Designing a nanobody against a bacterial P-II nitrogen regulator

The surface this nanobody covers on its target, a bacterial P-II family nitrogen regulator, is made of two helical stretches and their neighboring loops. It is rich in glutamate and aspartate, with hydrophobic side chains set among them.

Target sequence: MSKLKLVVIILNKEEFLDELLEGFLELDVRGATVIDSVGMGQLIANVPIFGGLRSLMSGARPYNKTILTVVDEEKIKPIIDVFEQICGCLDDPGSGLVFVLPVDYARGLQDKALS

Starting nanobody: QVQLVESGGGLVRTGGSLRLSCAASGSTFRFLAFKWYRQAPGLQREWIATITSRGTTRYASSVEGRFTGSRENEETVYLYLNNLEPEDTAVYYCEVFVARSQEYYWGQGTQVTVSS

Here is the predicted structure of the unmutated complex.
């Protein structure tokens, strides 16, 4: 119970998504949900009052991917290692963001699509 | 059980080129990425390139535009070193990570020496 964690991955470079999911399969991570998302820079650029900010935020990405997976605590470090092997060190600019939250209660964690 | 062998190093003049290779053997697991590092005397190992299972590449800013990585097959990658400068003198290492076993493997390295 207290050892279940939600791993949240903000993936800025979607070209690495398939490789990440392949790595998760090697770790026996049995389910992940991928959400299309936009960062703050995209929201600012789409608000008319801030339309001029879009040109000042060169390099801002209109889209990224948010990956959610509920795993046992022991899989956190392997997941981060896989991410860094593919996408680069999390301390480097533009690599993305990984954070982890406790999960107090979960049901429905069996996913035949990945088993 | 995984063995990595780097090769292709040598002595070249400034402005010259080399092709390094890295061959992996002895694994039944897939390699998610091959990474290239280098280590100059007295310095820490420096990451310089990554070549993923699908052939996507990333480079350190110090070598981008001059070095090119490619993947020949599941077990072999190349690193093309162009417009070499004396500052590129180092031992070049290849590394793989096997996710299922959580193990890192690298070889003995190949020496690159760039003379003025």

All structures and outcomes here come from computation, and none from experiment. Residues are numbered sequentially along each chain, with no antibody numbering scheme. Mutations are always in the binder, and each variant is compared with the parent sequence, meaning the best design so far.

1. Problem: Is this binder improved by L32F/A33K/T52S/R100K? Solution: It appears not; predicted binding worsens sharply. In the parent sequence, CDR1's L32 rests on target V82 and I86, and A33 grazes target Q85. CDR2's T52 lies against target F16 and hydrogen bonds to E19, while CDR3's R100 pairs with target E26 and D28. The variant has no reliable pose, so the loss can't be traced to one mutation.

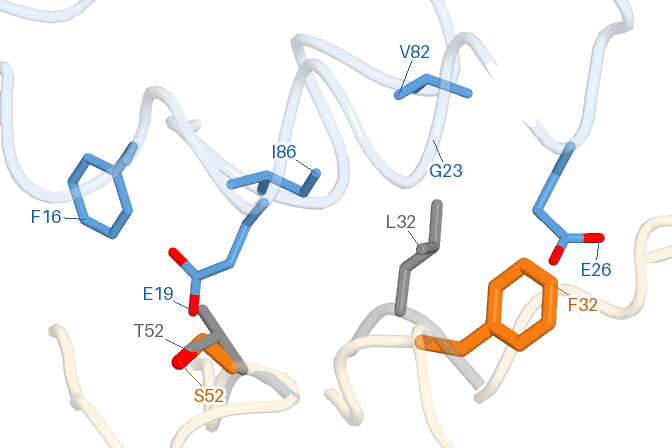
L32F and T52S laid onto the parent's pose near target F16, E19, V82 and I86, with old side chains gray, new ones orange and target residues blue. Each close-up shows one of several predicted models, with close polar atoms joined by dashes; the text counts only contacts that most of the models share.

2. Problem: Suppose the budget only covers variants that improve binding. Does A33H/T52H qualify? Solution: It doesn't; predicted binding goes down. Both mutations put a ring where a small side chain sat, at binder position 33 near target Q85 and at 52 against target F16 and E19. Crowding is plausible, though there is no dependable pose to confirm it.

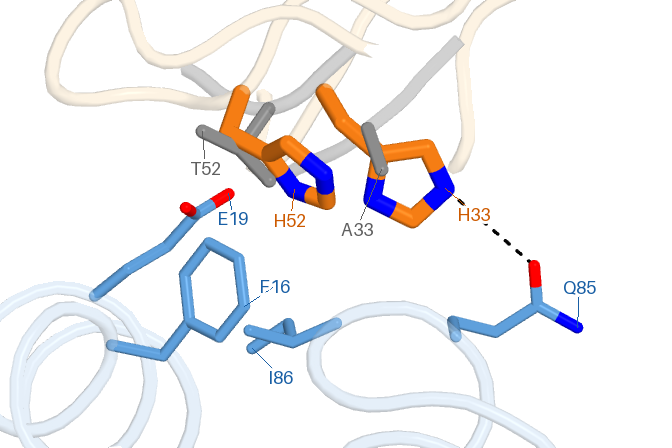
A33H and T52H with target F16, E19, Q85 and I86.

3. Problem: Does L32Y/A33L/T52V/F97D do anything to binding? Solution: Yes, it is predicted to weaken it greatly, and the binder finds no clear placement. Positions 32 and 33 grow, valine removes the hydroxyl that bonded to target E19, and CDR3's F97, which lay against target Q85, becomes an acid facing an acidic surface. Any of these could contribute.

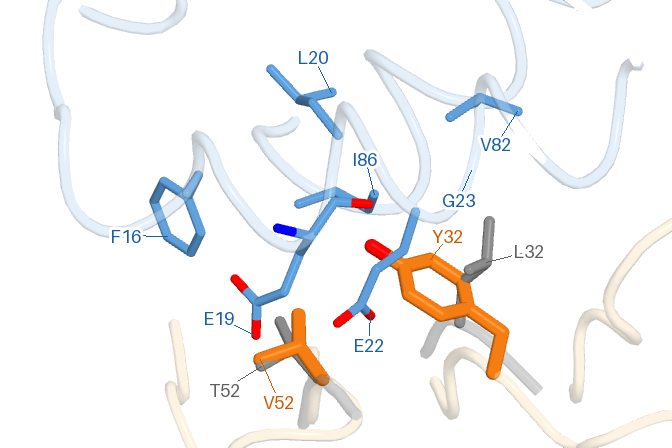
L32Y and T52V laid onto the parent's pose, with target F16, E19, V82 and I86.

4. Problem: Does R58Y/A99M make a better binder? Solution: It appears not; predicted binding hardly changes. The pose does change, however. CDR2's R58 lay against target F16 and C87 and hydrogen bonded to the backbone of I86, whereas the tyrosine meets target L27, P78 and D81. CDR3's position 99 moves from target L27 to E22 and L25. Similar outcomes can hide different arrangements.

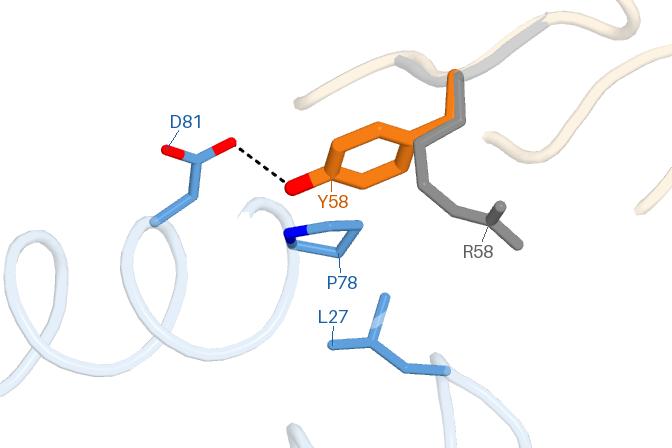
R58Y with target L27, P78 and D81, the old binder laid onto the new pose.

5. Problem: Would R30N/L32V/T50N/R100T earn a place on a budget reserved for improvements? Solution: No, computed binding drops. Binder R30 and R100 both formed salt bridges with target E26, which their neutral replacements cannot do. Valine also shortens the side chain on target V82 and I86, while T50 only skimmed Q85. Lost charge pairing is a reasonable suspect, but the pose is too uncertain to say.

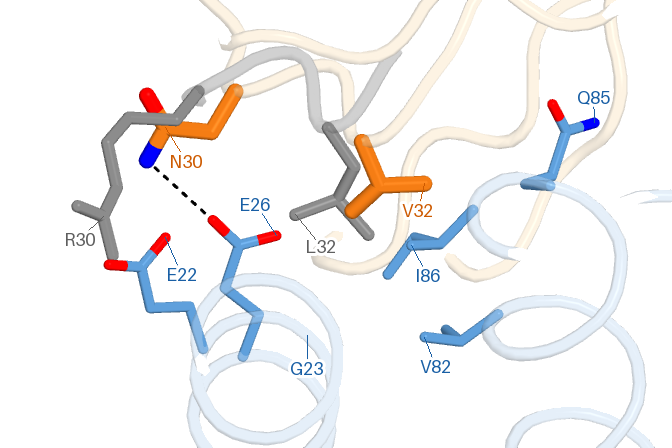
R30N and L32V with target E22, E26, V82 and I86.

6. Problem: Does T50K/T56F affect binding at all? Solution: Yes, it weakens it in the prediction. These CDR2 mutations put a long, charged side chain near target Q85 and an aromatic ring where T56 touched target F16. No trustworthy pose emerges, leaving it open which change is poorly accommodated.

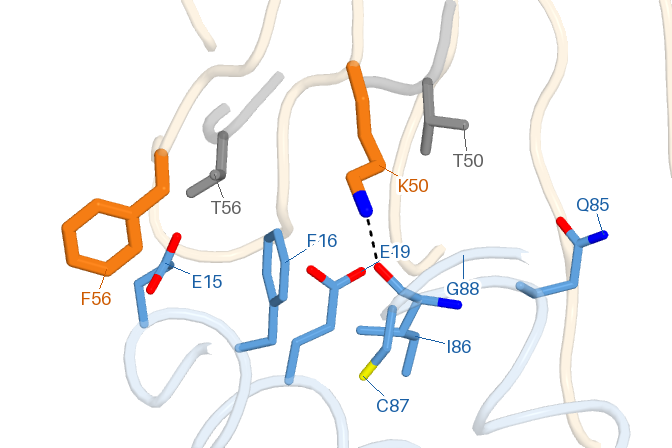
T50K and T56F with target E15, F16, Q85 and I86.

7. Problem: Is the binder improved by L32D alone? Solution: It appears not; predicted binding is far worse, with no settled pose. This time one mutation is responsible. Leucine covered the hydrophobic target residues V82 and I86. An aspartate there would probably have to shed water without gaining a partner, all while approaching a negatively charged surface.

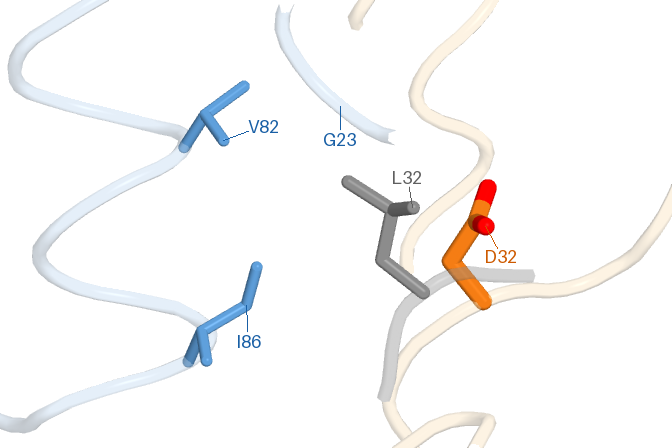
L32D laid onto the parent's pose, with target G23, V82 and I86.

8. Problem: If only gains in binding count, does T56Y qualify? Solution: It doesn't; predicted binding is flat. Tyrosine keeps threonine's contact with target F16 and extends to E15, without evident benefit. Since a ring fits here, T50K becomes the likelier culprit in variant 6, although phenylalanine was not tested alone.

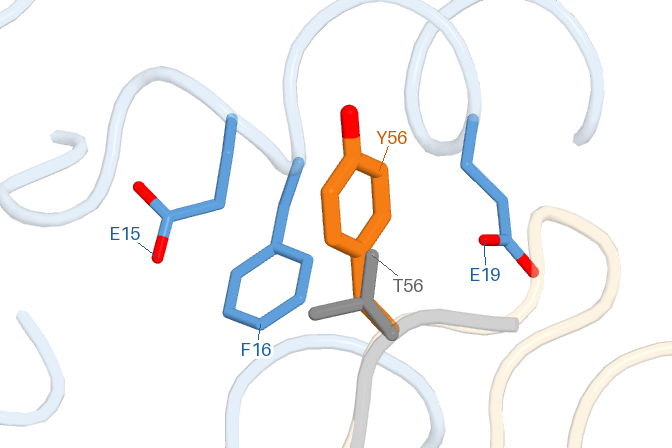
T56Y with target E15, F16 and E19.

9. Problem: Does Y104T do anything to binding? Solution: Yes, it is predicted to strengthen it. CDR3's Y104 only brushed target D81 and Q85, and threonine just brushes Q85. Elsewhere, binder R54 stops resting against target E19. These contacts don't explain the gain. Y104T is carried forward into the parent sequence.

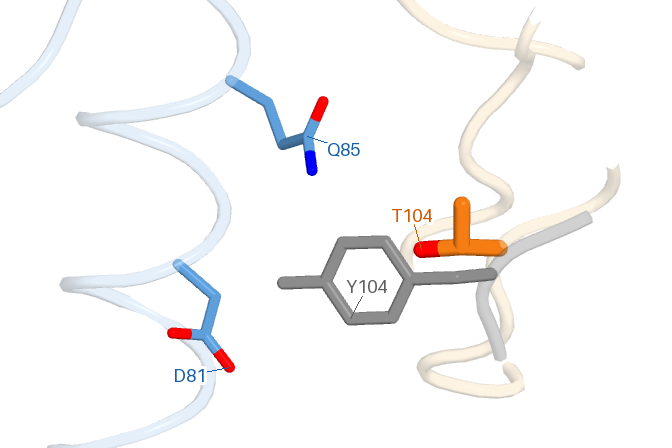
Y104T with target D81 and Q85.

10. Problem: Is R54H/R58Q/A99L/R100P an improvement? Solution: It appears not; modelled binding worsens. In CDR2, H54 still touches target D18 and E22 but lacks arginine's salt bridges to them, and Q58 keeps target F16 while losing C87 and the bond to I86's backbone. In CDR3, P100 gives up the bond to target E26's backbone and the salt bridge with D28. L99 gains contact with target G23, E26 and V82, which apparently cannot make up for the missing arginines.

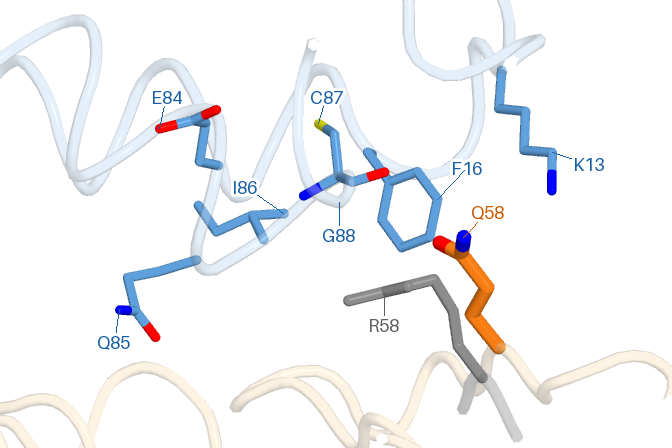
R58Q with target F16, I86 and C87.

11. Problem: On the same tight budget, does F29I/R30Y/R58Q/F97S make the cut? Solution: It doesn't; predicted binding falls steeply. Binder F29 had no lasting target contact, but R30, in this parent, pairs with target E22. The variant removes that charge, the arginine beside target F16 and C87, and the ring on target Q85. With no credible pose, their effects can't be separated.

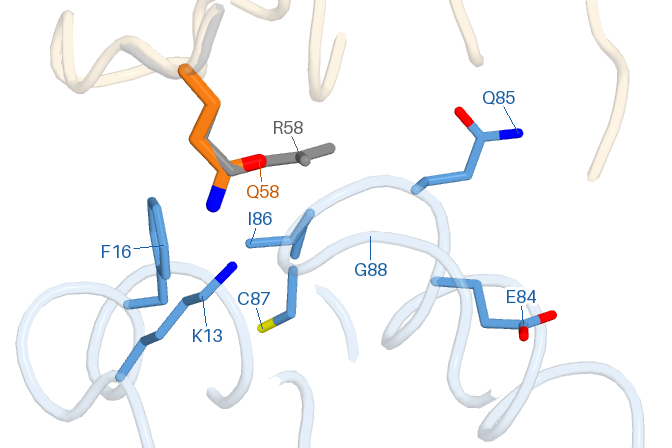
R58Q laid onto the parent's pose, with target F16, I86 and C87.

12. Problem: Does R54K/Q102M change binding? Solution: Not really, it is predicted to be neutral. Lysine keeps the salt bridge to target E22 but loses the one to D18. CDR3's M102 spreads from target P78 onto L27 and D81. Elsewhere, binder K35 bonds to target Q85's backbone and F97 reaches V82, while L32 leaves I86. The gains and losses may simply cancel.

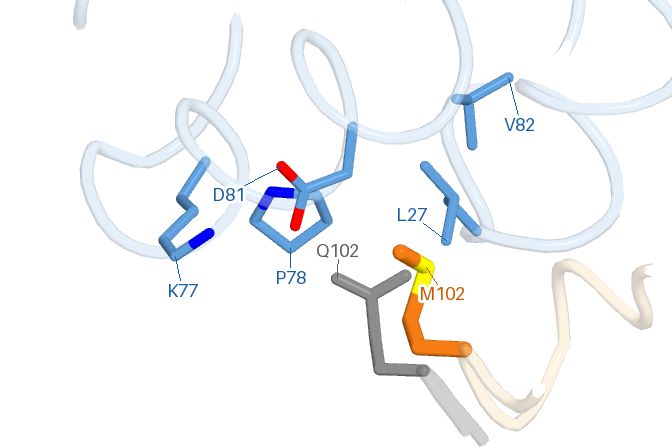
Q102M with target L27, P78 and D81.

13. Problem: Is the binder improved by R30F/F97G? Solution: It appears not; computed binding is much worse, and the pose is unresolved. Phenylalanine cannot replace R30's salt bridge with target E22, and glycine leaves no side chain to cover target Q85. Variant 11 also lost both features, which suggests that at least one matters.

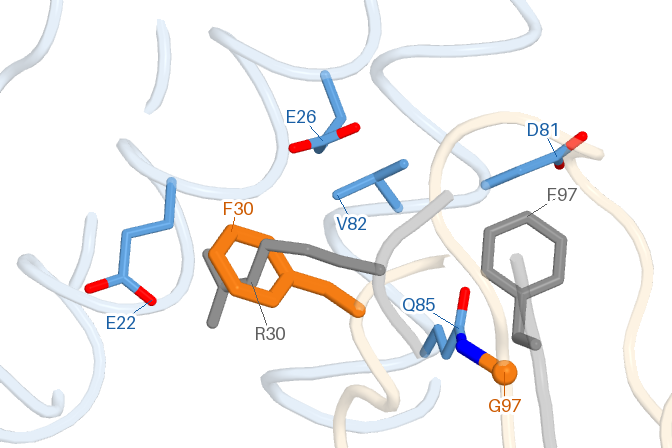
R30F and F97G with target E22, E26, V82 and Q85.

14. Problem: Does F31I/T56R qualify for a budget limited to better binders? Solution: It does; predicted binding goes up. CDR1's position 31 makes no steady target contact either way. R56 keeps threonine's contacts with target E15 and F16, adding a hydrogen bond to E15's backbone and a salt bridge with E19. Nearby, binder S53 switches its hydrogen bonding from target E19 to E22. The new charge is an appealing explanation, though it isn't isolated. Both mutations join the parent sequence.

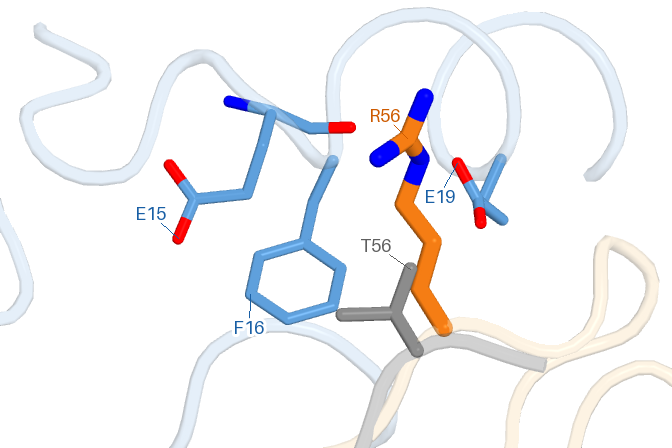
T56R with target E15, F16 and E19.

15. Problem: Does T52A have any effect on binding? Solution: Not really, the prediction stays about level. Alanine still sits on target F16 and E19 but loses the hydrogen bond to E19. Binder R56 also loses its polar links to target E15 and E19, while R54's backbone bonds to E19 and R58 reaches target K13. The threonine hydroxyl looks dispensable, but the parent sequence stays as it is.

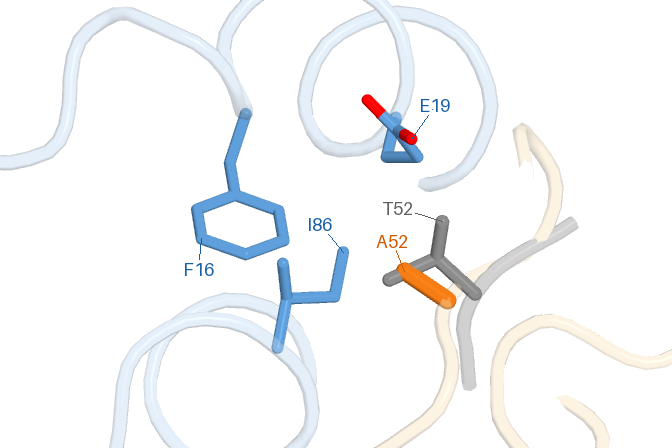
T52A with target F16, E19 and I86.

16. Problem: Is the binder improved by R56K/F97W? Solution: It appears so; predicted binding rises. Lysine reproduces arginine's contacts with target E15, F16 and E19, including the salt bridge. Tryptophan extends the ring's footprint from target Q85 to D81 and V82. That wider coverage may be the reason, though neither mutation was tried alone. Both are kept.

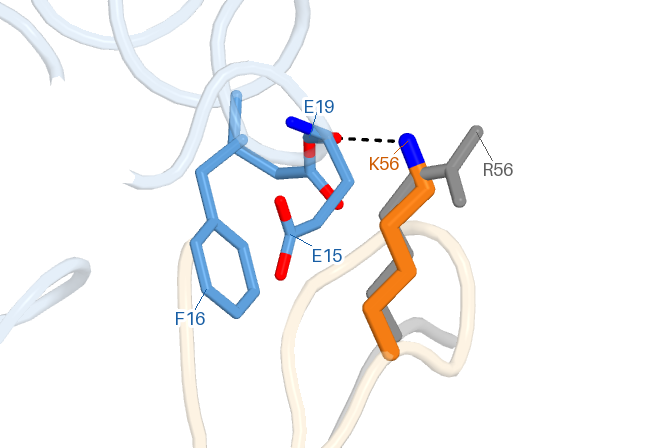
R56K with target E15, F16 and E19.

17. Problem: With funds only for improvements, does I31F/T52A/S53P/W97Y qualify? Solution: It qualifies; modelled binding goes up. CDR2's P53 trades serine's hydrogen bond to target E22 for close contact with E19, E22 and I86, and may also stiffen the loop. A52 stays on target F16 and E19, and the restored F31 still makes no steady contact. Y97 retreats to target Q85 alone, so tryptophan's wider reach seems optional. Binder R30, L32 and K35 gain contact with target E26, V82 and Q85 respectively, while R54 loses its salt bridge to D18. The credit can't be divided, and all four mutations carry forward.

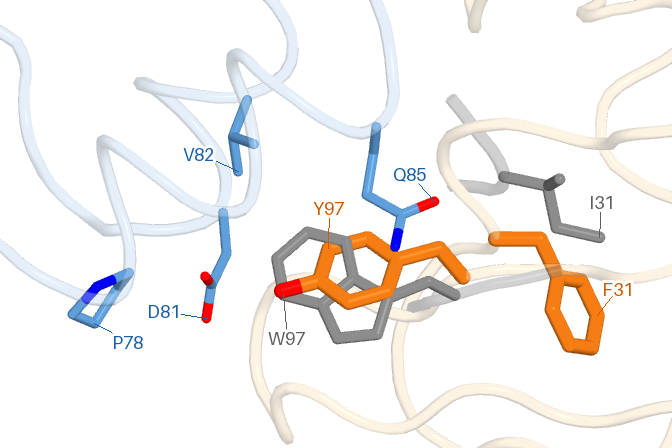
W97Y and I31F with target P78, D81, V82 and Q85.

18. Problem: Does R30N/K35Y/G55N/R58Y do anything to binding? Solution: Yes, it is predicted to weaken it severely, leaving no convincing pose. Binder R30 paired with target E22 and E26, K35 hydrogen bonded to Q85, G55's backbone bonded to E19, and R58 held F16, I86 and C87. Stripping so much positive charge may be the cause, or the loop may need its glycine.

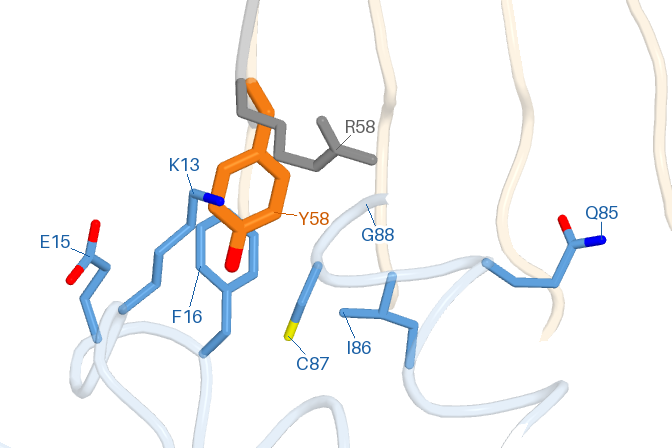
R58Y laid onto the parent's pose, with target F16, I86 and C87.

The best design is variant 17, which differs from the start by T52A/S53P/T56K/F97Y/Y104T. It is predicted to bind far better, with a confidently modelled interface.

Final nanobody: QVQLVESGGGLVRTGGSLRLSCAASGSTFRFLAFKWYRQAPGLQREWIATIAPRGKTRYASSVEGRFTGSRENEETVYLYLNNLEPEDTAVYYCEVYVARSQETYWGQGTQVTVSS

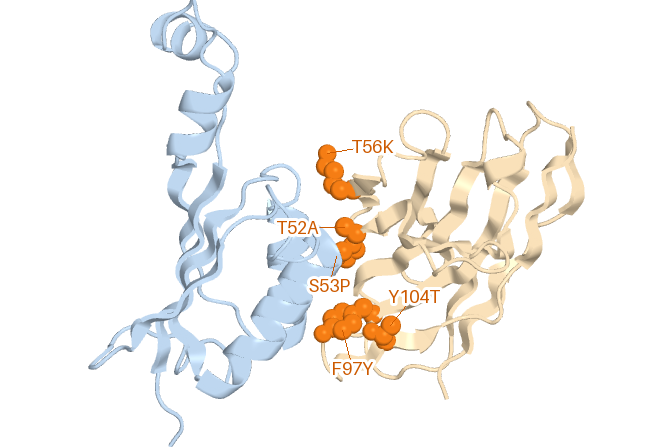
The whole final complex, with the target pale blue, the binder pale orange and the side chains that differ from the start as orange spheres.

So what does this target want? The predictions favor positive side chains facing its acids: binder R30 at target E22 and E26, R54 at E22, R100 at D28, and lysine or arginine at 56 beside E19. Binder R58 covers target F16 and C87 and bonds to I86's backbone, while K35 and Q102 hydrogen bond to target Q85 and D81.

Among these polar contacts, the predictions favor leucine at binder position 32 over target V82, and an aromatic ring at 97 on target Q85. A compact CDR2, with alanine or threonine at 52, proline at 53 and glycine at 55, fits closely around target E19. Threonine is preferred to tyrosine at 104, for reasons the contacts don't reveal.

The clearest thing to avoid is an acid at binder position 32. Variants that removed R30, R100 or the ring at 97, or enlarged position 33, also fared worse in the predictions, though always alongside other mutations. Extra contact alone, as with T56Y, need not bring a predicted gain.